User: The target is a bacterial DUF5615 domain-containing protein.

Target sequence: MRFLANENFPLMSVRYLRSAGYDVAYGSEDAPGAEDSEVLTRAVREGRIILTFDRDYGELIYRLRMPSPVGVVYFRYFPATPEEPAEDLLRLLSIESISLEGSFTVVERTQLRQRPLP

Starting minibinder: SKKEKEIAKLDKQIDALMEEVQEAAKKEGFNPYTNPADKAKVPGLYKKYETQKDSLEKQLDKIEAAQ

Folding the sequences together gives this model.
């Protein structure tokens, strides 16, 4: 399972996920200042799940009908620590009834909402 | 459907709250995603945000549970 974290995703979370053995590309390293549409196009091309705090990916996919990536994980909270988003993602990955692939996943502190990608 | 429209409206309201906090944090010179300790610089804003977001999420939960 491969990820693409956009520019606002915390560096400590990227490092945490990489230490857990995941392939995480990071926009701050590879393409600083990239637009959301460029990040989305890359995720589709490389077969990556997007990790983001940015709401705009839903608009690009559902309203503007850009091609869907493997998945989108939208963290809709402000982290208490820079590692919290990675800890939440690893928790979600441990739950067999939850699939991030094919889904637009909205992560709140106490709940999860998923919608199928087109 | 009417239910999908209500969910979308509540999602927009929550996203607007997130944007408001991001803009306030930017004006104070910090990134709320990478520098969480700096939340203490705008405590009234975060308290307002948490109260409003909790209310909207409860409304979402109620709509989804009605199915």
């Amino acid at each position: 399972m491969r990820f693409l974290a956009n520019e606002n995703f915390p560096l400590m979370s990227v490092r945490y996920l990489r230490s857990a053995g995941y392939d995480v590309a990071y926009g701050s390293e590879d393409a600083p200042g990239a637009e959301d549409s460029e990040v989305l196009t890359r995720a589709v091309r490389e077969g990556r799940i997007i990790l983001t705090f940015d709401r705009d990916y839903g608009e690009l996919i559902y309203r503007l009908r850009m091609p869907s990536p493997v998945g989108v994980v939208y963290f809709r909270y402000f982290p208490a620590t820079p590692e919290e988003p990675a800890e939440d993602l690893l928790r979600l990955l441990s739950i067999e009834s939850i699939s991030l692939e094919g889904s637009f996943t909205v992560v709140e502190r106490t709940q999860l909402r998923q919608r199928p990608l087109p | 459907s009417k239910k999908e429209k209500e969910i979308a409206k509540l999602d927009k309201q929550i996203d607007a709250l997130m944007e408001e906090v991001q803009e306030a944090a930017k004006k104070e010179g910090f990134n709320p995603y990478t520098n969480p300790a700096d939340k203490a610089k705008v405590p009234g804003l975060y308290k307002k945000y948490e109260t409003q977001k909790d209310s909207l999420e409860k409304q979402l939960d109620k709509i989804e549970a009605a199915q």

Model: Every structure and change in binding here is a prediction, not a measurement.

User: The first variant makes binder mutations I14D in helix 1, N31H and T34I in the following loop, and E64W in helix 3. On the target, I14 touches R76, N31 hydrogen-bonds to N8, T34 meets P10 and E64 salt-bridges R113. Is this bad news for binding?

Model: Yes, predicted binding suffers badly, so the start remains the incumbent, our best design so far. No reliable binding geometry emerges. Losing hydrophobic contact and a salt bridge could contribute, but the four effects are inseparable.

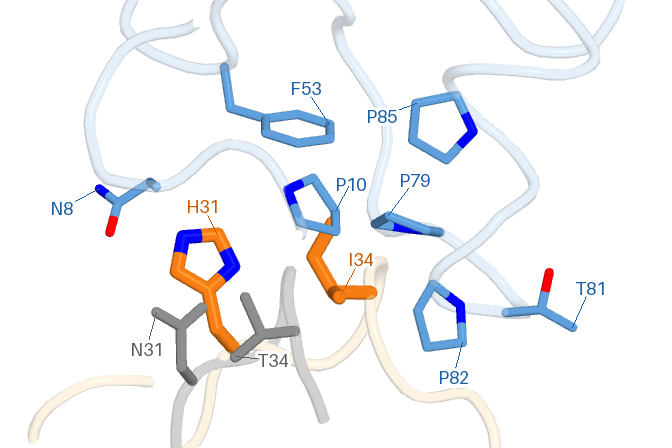
T34I and N31H are overlaid on the starting pose near target N8 and P10, with old side chains gray, new ones orange and target residues blue. The close-ups each come from a single predicted structure, whose polar contacts are dashed; the text follows the consensus of the predictions, so the two can differ.

User: Do I14Y, Y33S, K39V and E57N loosen the binder's hold? I14 touches target R76, and loop residue Y33 lies against F53, F78 and P79. K39 in helix 2 hydrogen-bonds to the target backbone at F78 and P79, while E57 in helix 3 meets target E108.

Model: Yes, the predicted hold is far weaker, with no dependable pose. Serine cannot replace an aromatic ring's surface, nor valine lysine's hydrogen bonds, and either loss may matter.

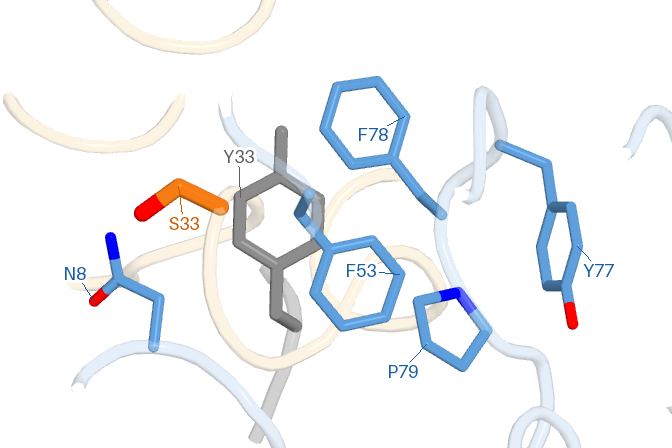
Y33S is overlaid on the incumbent's pose near target F53, F78 and P79.

User: How do I7Q, D15W and M18L in helix 1, with L60G in helix 3, alter recognition? I7 has no steady partner. On the target, D15 salt-bridges R55 and R76 and hydrogen-bonds to Y74, M18 touches R76, Y77 and F78, and L60 meets R113.

Model: Predicted recognition worsens sharply, and the binder's placement is uncertain. Plausibly, bulky tryptophan suits two arginines less well than a negative charge does, and glycine may destabilise helix 3.

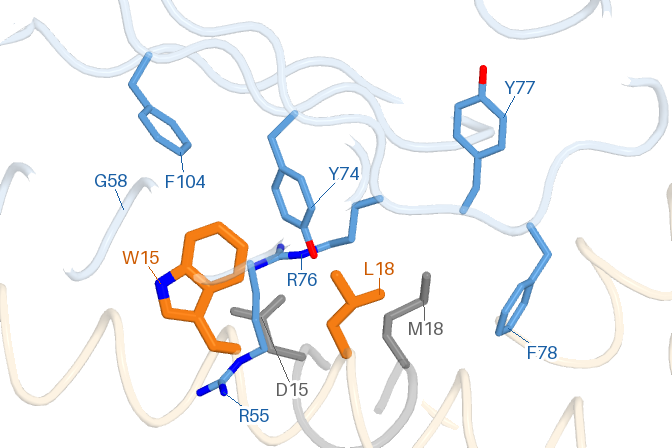
D15W and M18L appear with target R55, Y74, R76 and F78.

User: Are Y33P, K39H, L60H and E64R bad news? Y33 and K39 engage the target around F78 and P79, while L60 and E64 rest against its R113.

Model: Yes, computed binding suffers, and the new contacts cannot be trusted. Possible causes include losing the ring at 33 and putting a positive charge beside target R113.

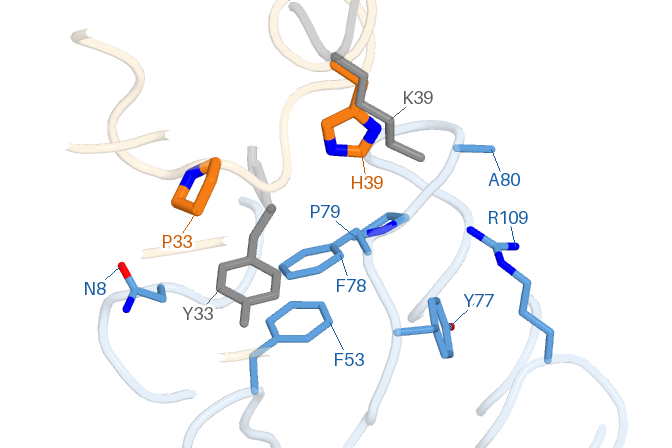
Y33P and K39H are overlaid on the incumbent's pose near target F53, F78 and P79.

User: Do Y33F and E57Q reduce the hold? Y33 covers target F53, F78 and P79, and E57 sits against the likewise negative target E108.

Model: No, the predicted hold becomes firmer, making this the incumbent. F33 touches target N8, F53 and F78, and Q57 still meets E108. The pair keeps an aromatic ring while probably easing charge repulsion, though neither mutation is tested alone.

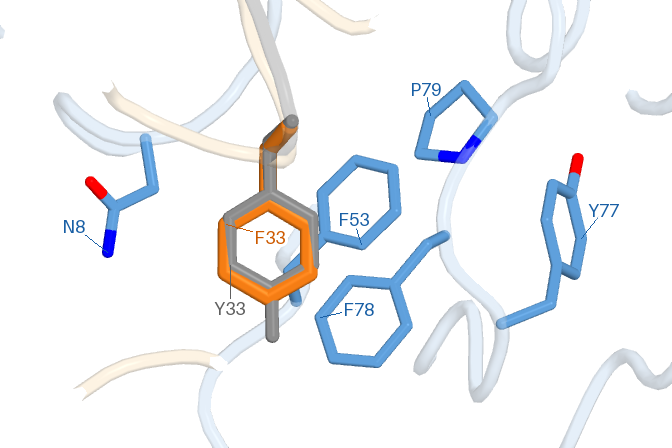
Y33F appears among target N8, F53 and F78.

User: How is recognition altered by D11N in helix 1, F33I, T34S, and D61P in helix 3? On the target, D11 salt-bridges R76 and R113, F33 touches N8, F53 and F78, T34 grazes the N8 loop and P82, and D61 hydrogen-bonds to Q111.

Model: Modelled recognition worsens. N11 hydrogen-bonds to target R76 without the salt bridges, I33 meets target P10, F53, F78 and P79, and S34 and P61 make only glancing contact. Binder E64 stops resting against target R113. Lost charge pairing and a helix-disrupting proline are plausible causes.

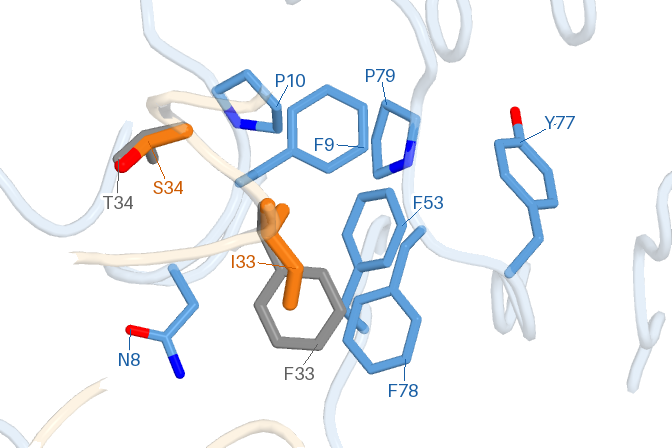
F33I and T34S appear beside target N8, P10, F53 and F78.

User: Do D15N, P32K, Y46A and Q57Y spell trouble? D15 engages target R55, Y74 and R76. P32 in the loop and Y46 in helix 3 touch target F78, and Q57 meets E108.

Model: Yes, predicted binding drops steeply, leaving no convincing pose. Neutralising D15 while replacing two neighbours of target F78 may undermine both charged and hydrophobic contacts.

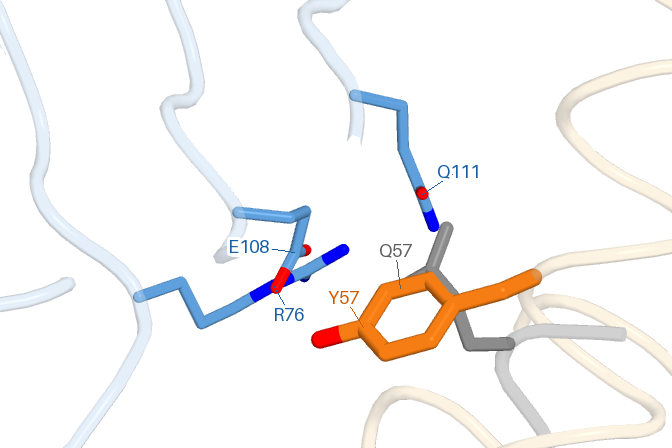
Q57Y is overlaid on the incumbent's pose near target R76, E108 and Q111.

User: Do D11K, I14V and Q22I in helix 1, with P36L in helix 2, weaken the grip? On the target, D11 pairs with R76 and R113, I14 touches R76, Q22 meets F78, and P36 lies along A80, T81 and P82.

Model: Yes, the expected grip is much weaker, and no arrangement is reliable. Lysine at 11 would face two arginines, so repulsion is one suspect.

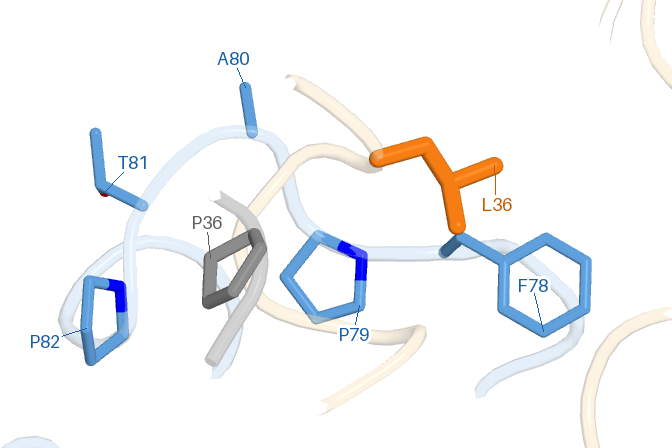
P36L is overlaid on the incumbent's pose near target A80, T81 and P82.

User: What do I14L, V21S and T34A do to recognition? I14 touches target R76, V21 in helix 1 meets target F78, and T34 brushes the target's N8 loop.

Model: Predicted recognition worsens. L14 and S21 keep those partners, and A34 forms a backbone-to-backbone hydrogen bond with target N8. Target F78 trades binder Q22 and P32 for E50 and K53. Small, polar serine may suit that ring less well in this setting.

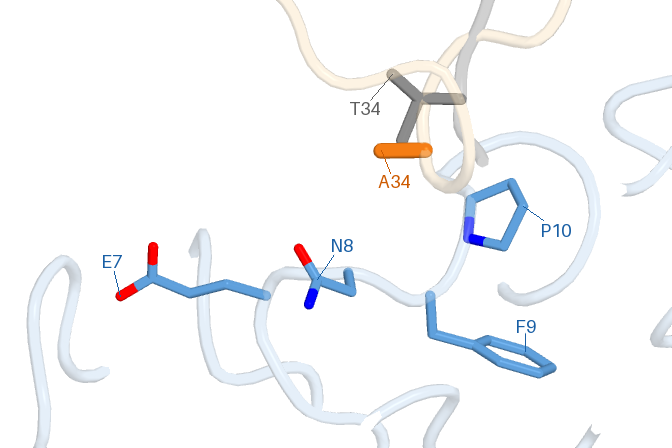
T34A appears beside target N8, F9 and P10.

User: Is pairing V21S with D61E bad news? V21 contacts target F78, and D61 hydrogen-bonds to target Q111.

Model: Yes, predicted binding suffers. The longer E61 hydrogen-bonds to target T110 and touches Q111. S21 still meets target F78, which again loses binder Q22 and P32. That repetition casts suspicion on V21S without isolating it.

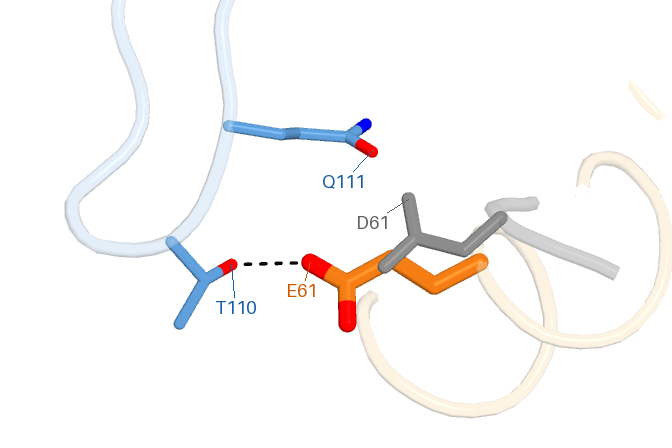
D61E appears with target T110 and Q111.

User: Do I14L, V21S, K53L and D61E reduce the hold? I14, V21 and D61 contact target R76, F78 and Q111, respectively. K53 in helix 3 hydrogen-bonds to the target's R76 backbone and salt-bridges its E108.

Model: No, the computed hold becomes firmer, and all four enter the incumbent. L53 nestles against target Y77 and F78, while binder Q57 takes over the bond to R76's backbone. L14, S21 and E61 meet target R76, F78 and T110. Only K53L is absent from the previous two variants, so leucine against the aromatic rings plausibly helps, though it may depend on its companions.

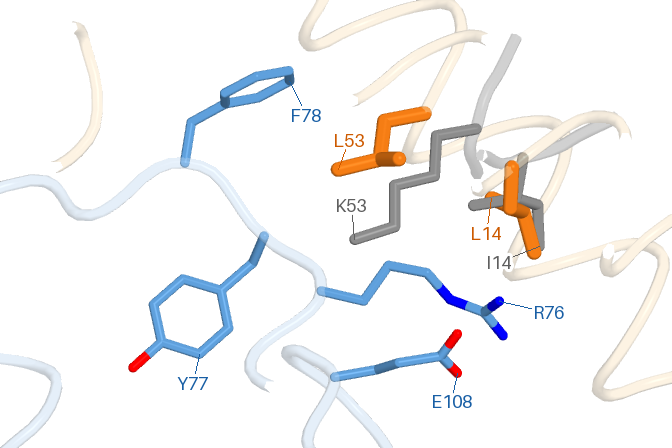
K53L and I14L appear with target R76, Y77, F78 and E108.

User: How do D15L and F33L affect recognition? D15 salt-bridges target R55 and R76 and hydrogen-bonds to Y74, while F33 touches target N8, F53, F78 and P79.

Model: Predicted recognition is far poorer, with no trustworthy pose. Leucine supplies neither aspartate's charge nor phenylalanine's flat ring, and either absence could be responsible.

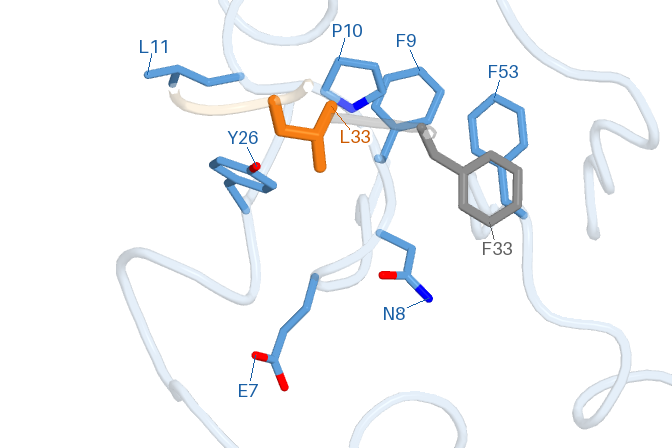
F33L is overlaid on the incumbent's pose near target N8, P10 and F53.

User: Are Q22H, F33Y, P36W and Y46V bad for binding? On the target, Q22 now hydrogen-bonds to N8, F33 touches N8, F53, F78 and P79, P36 spans P79 to P82, and Y46 meets F78.

Model: Yes, modelled binding suffers greatly. H22 only grazes target N8, Y33 keeps just N8 and F53, W36 shifts to F78 and P79, and V46 has no steady partner. Thinner coverage of the target loop from F78 to P82 may explain the drop.

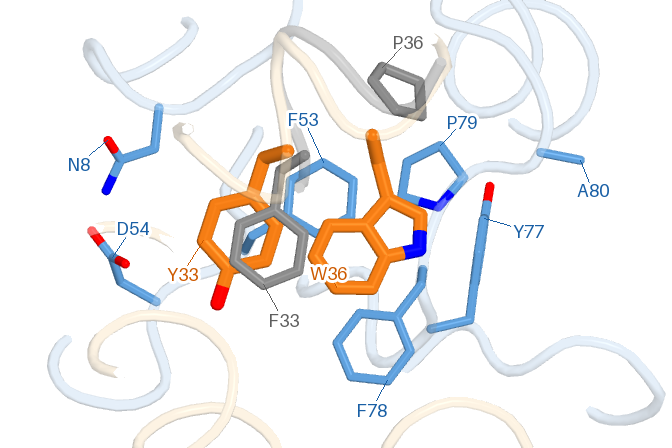
F33Y and P36W appear with target N8, F53, F78 and P79.

User: Do M18A and L53Q loosen the hold? Both old residues touch target Y77 and F78, and M18 also reaches R76.

Model: Yes, the predicted hold is greatly reduced, and the binder cannot be placed reliably. Shortening one side chain and making the other polar probably strips hydrophobic cover from those rings.

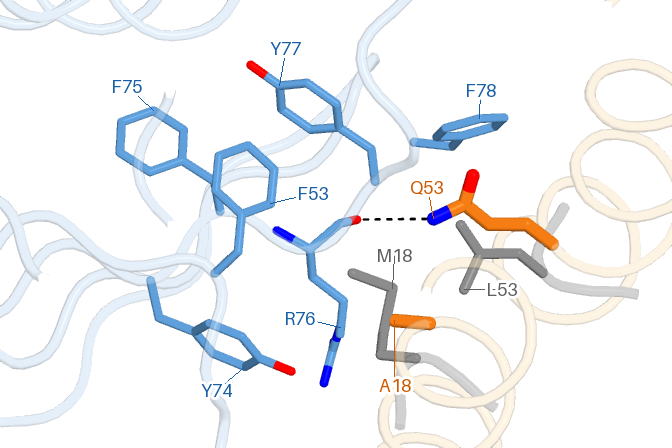
M18A and L53Q appear with target R76, Y77 and F78.

User: How do K39R and V42K change recognition? K39 hydrogen-bonds to the target's P79 backbone, while V42, in the loop after helix 2, has no steady contact.

Model: Predicted recognition is about the same, so the incumbent stays. R39 keeps that bond and K42 finds no lasting partner. Despite some shifts elsewhere, arginine seems an adequate substitute as a hydrogen-bond donor.

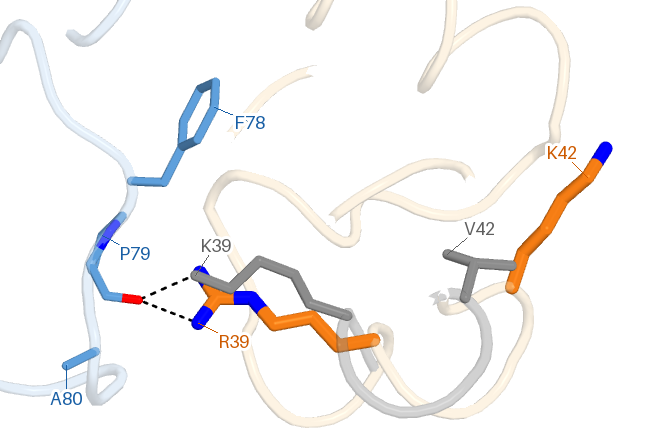
K39R and V42K appear with target F78, P79 and A80.

User: Are F30L, T34A and Y46F bad news? Loop residue F30 has no steady target contact, T34 now touches target N8 and P10, and Y46 meets target F78.

Model: No, good news: predicted binding rises, and this becomes the incumbent. A34 rests against target N8 with a backbone-to-backbone hydrogen bond, L30 lacks a steady partner, and F46 only skims target F78. That ring gains binder P32 and K39, while M18 shifts from target Y77 and F78 to F53. Alanine may let the backbones approach, but it also appeared in a losing variant, so the credit stays with the combination.

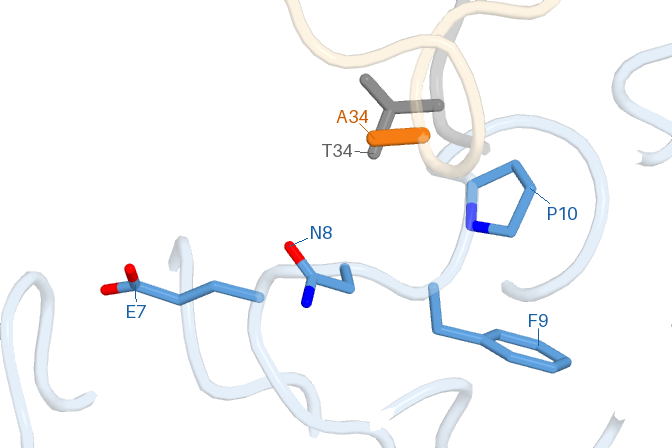
T34A appears alongside target E7, N8, F9 and P10.

User: Do Q22N, N31T and Y49L weaken the hold? Q22 now hydrogen-bonds to target D54 and the F53 backbone, N31 bonds to target N8, and Y49 in helix 3 touches target F78.

Model: No, the expected hold is essentially unaffected, and the incumbent stays. T31 lets go of target N8, but N22 bonds to it and to the F53 backbone, perhaps compensating. L49 preserves contact with target F78.

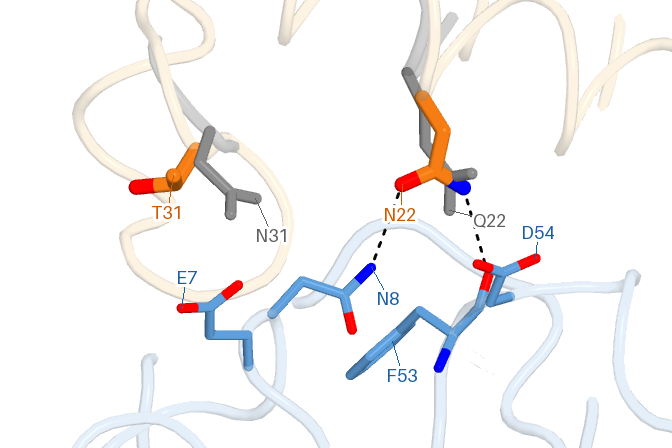
Q22N and N31T appear with target N8, F53 and D54.

User: Which design comes out best, and what does this target want?

Model: The best carries I14L, V21S, F30L, Y33F, T34A, Y46F, K53L, E57Q and D61E. It is predicted to bind far better than the start, with a confidently modelled interface.

Final sequence: SKKEKEIAKLDKQLDALMEESQEAAKKEGLNPFANPADKAKVPGLFKKYETQLDSLQKQLEKIEAAQ

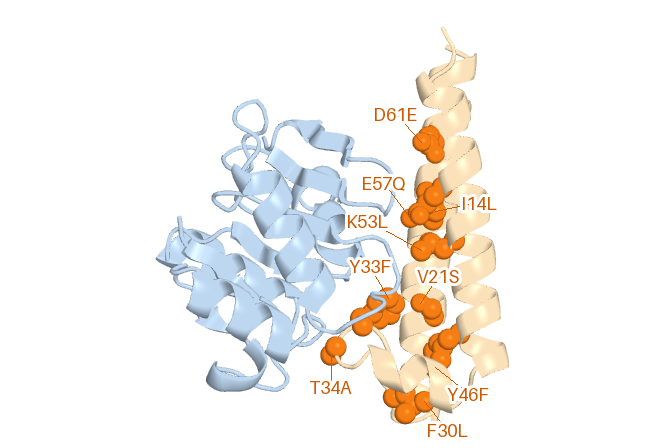
The final complex shows the target in pale blue and the binder in pale orange, with side chains that differ from the start as orange spheres.

Mutations always came in groups, so individual preferences are inferences. The predictions favor acidic binder residues facing the target's arginines: D11 and D15 at R76, E19 at R55, and D11 and E64 at R113. Opposite target E108, they favor a neutral hydrogen-bonding residue such as Q57.

They also favor hydrophobic cover for target F53, Y77 and F78, supplied by binder M18, P32, F33 and L53. Compact A34 and P36 fit against the target's loops, and lysine or arginine at 39 can bond to its P79 backbone.

The predictions disfavor combinations that remove or reverse the charge at binder positions 11 and 15, lose the ring at 33, shrink 18 while making 53 polar, add bulk at 36, or put glycine or proline into helix 3.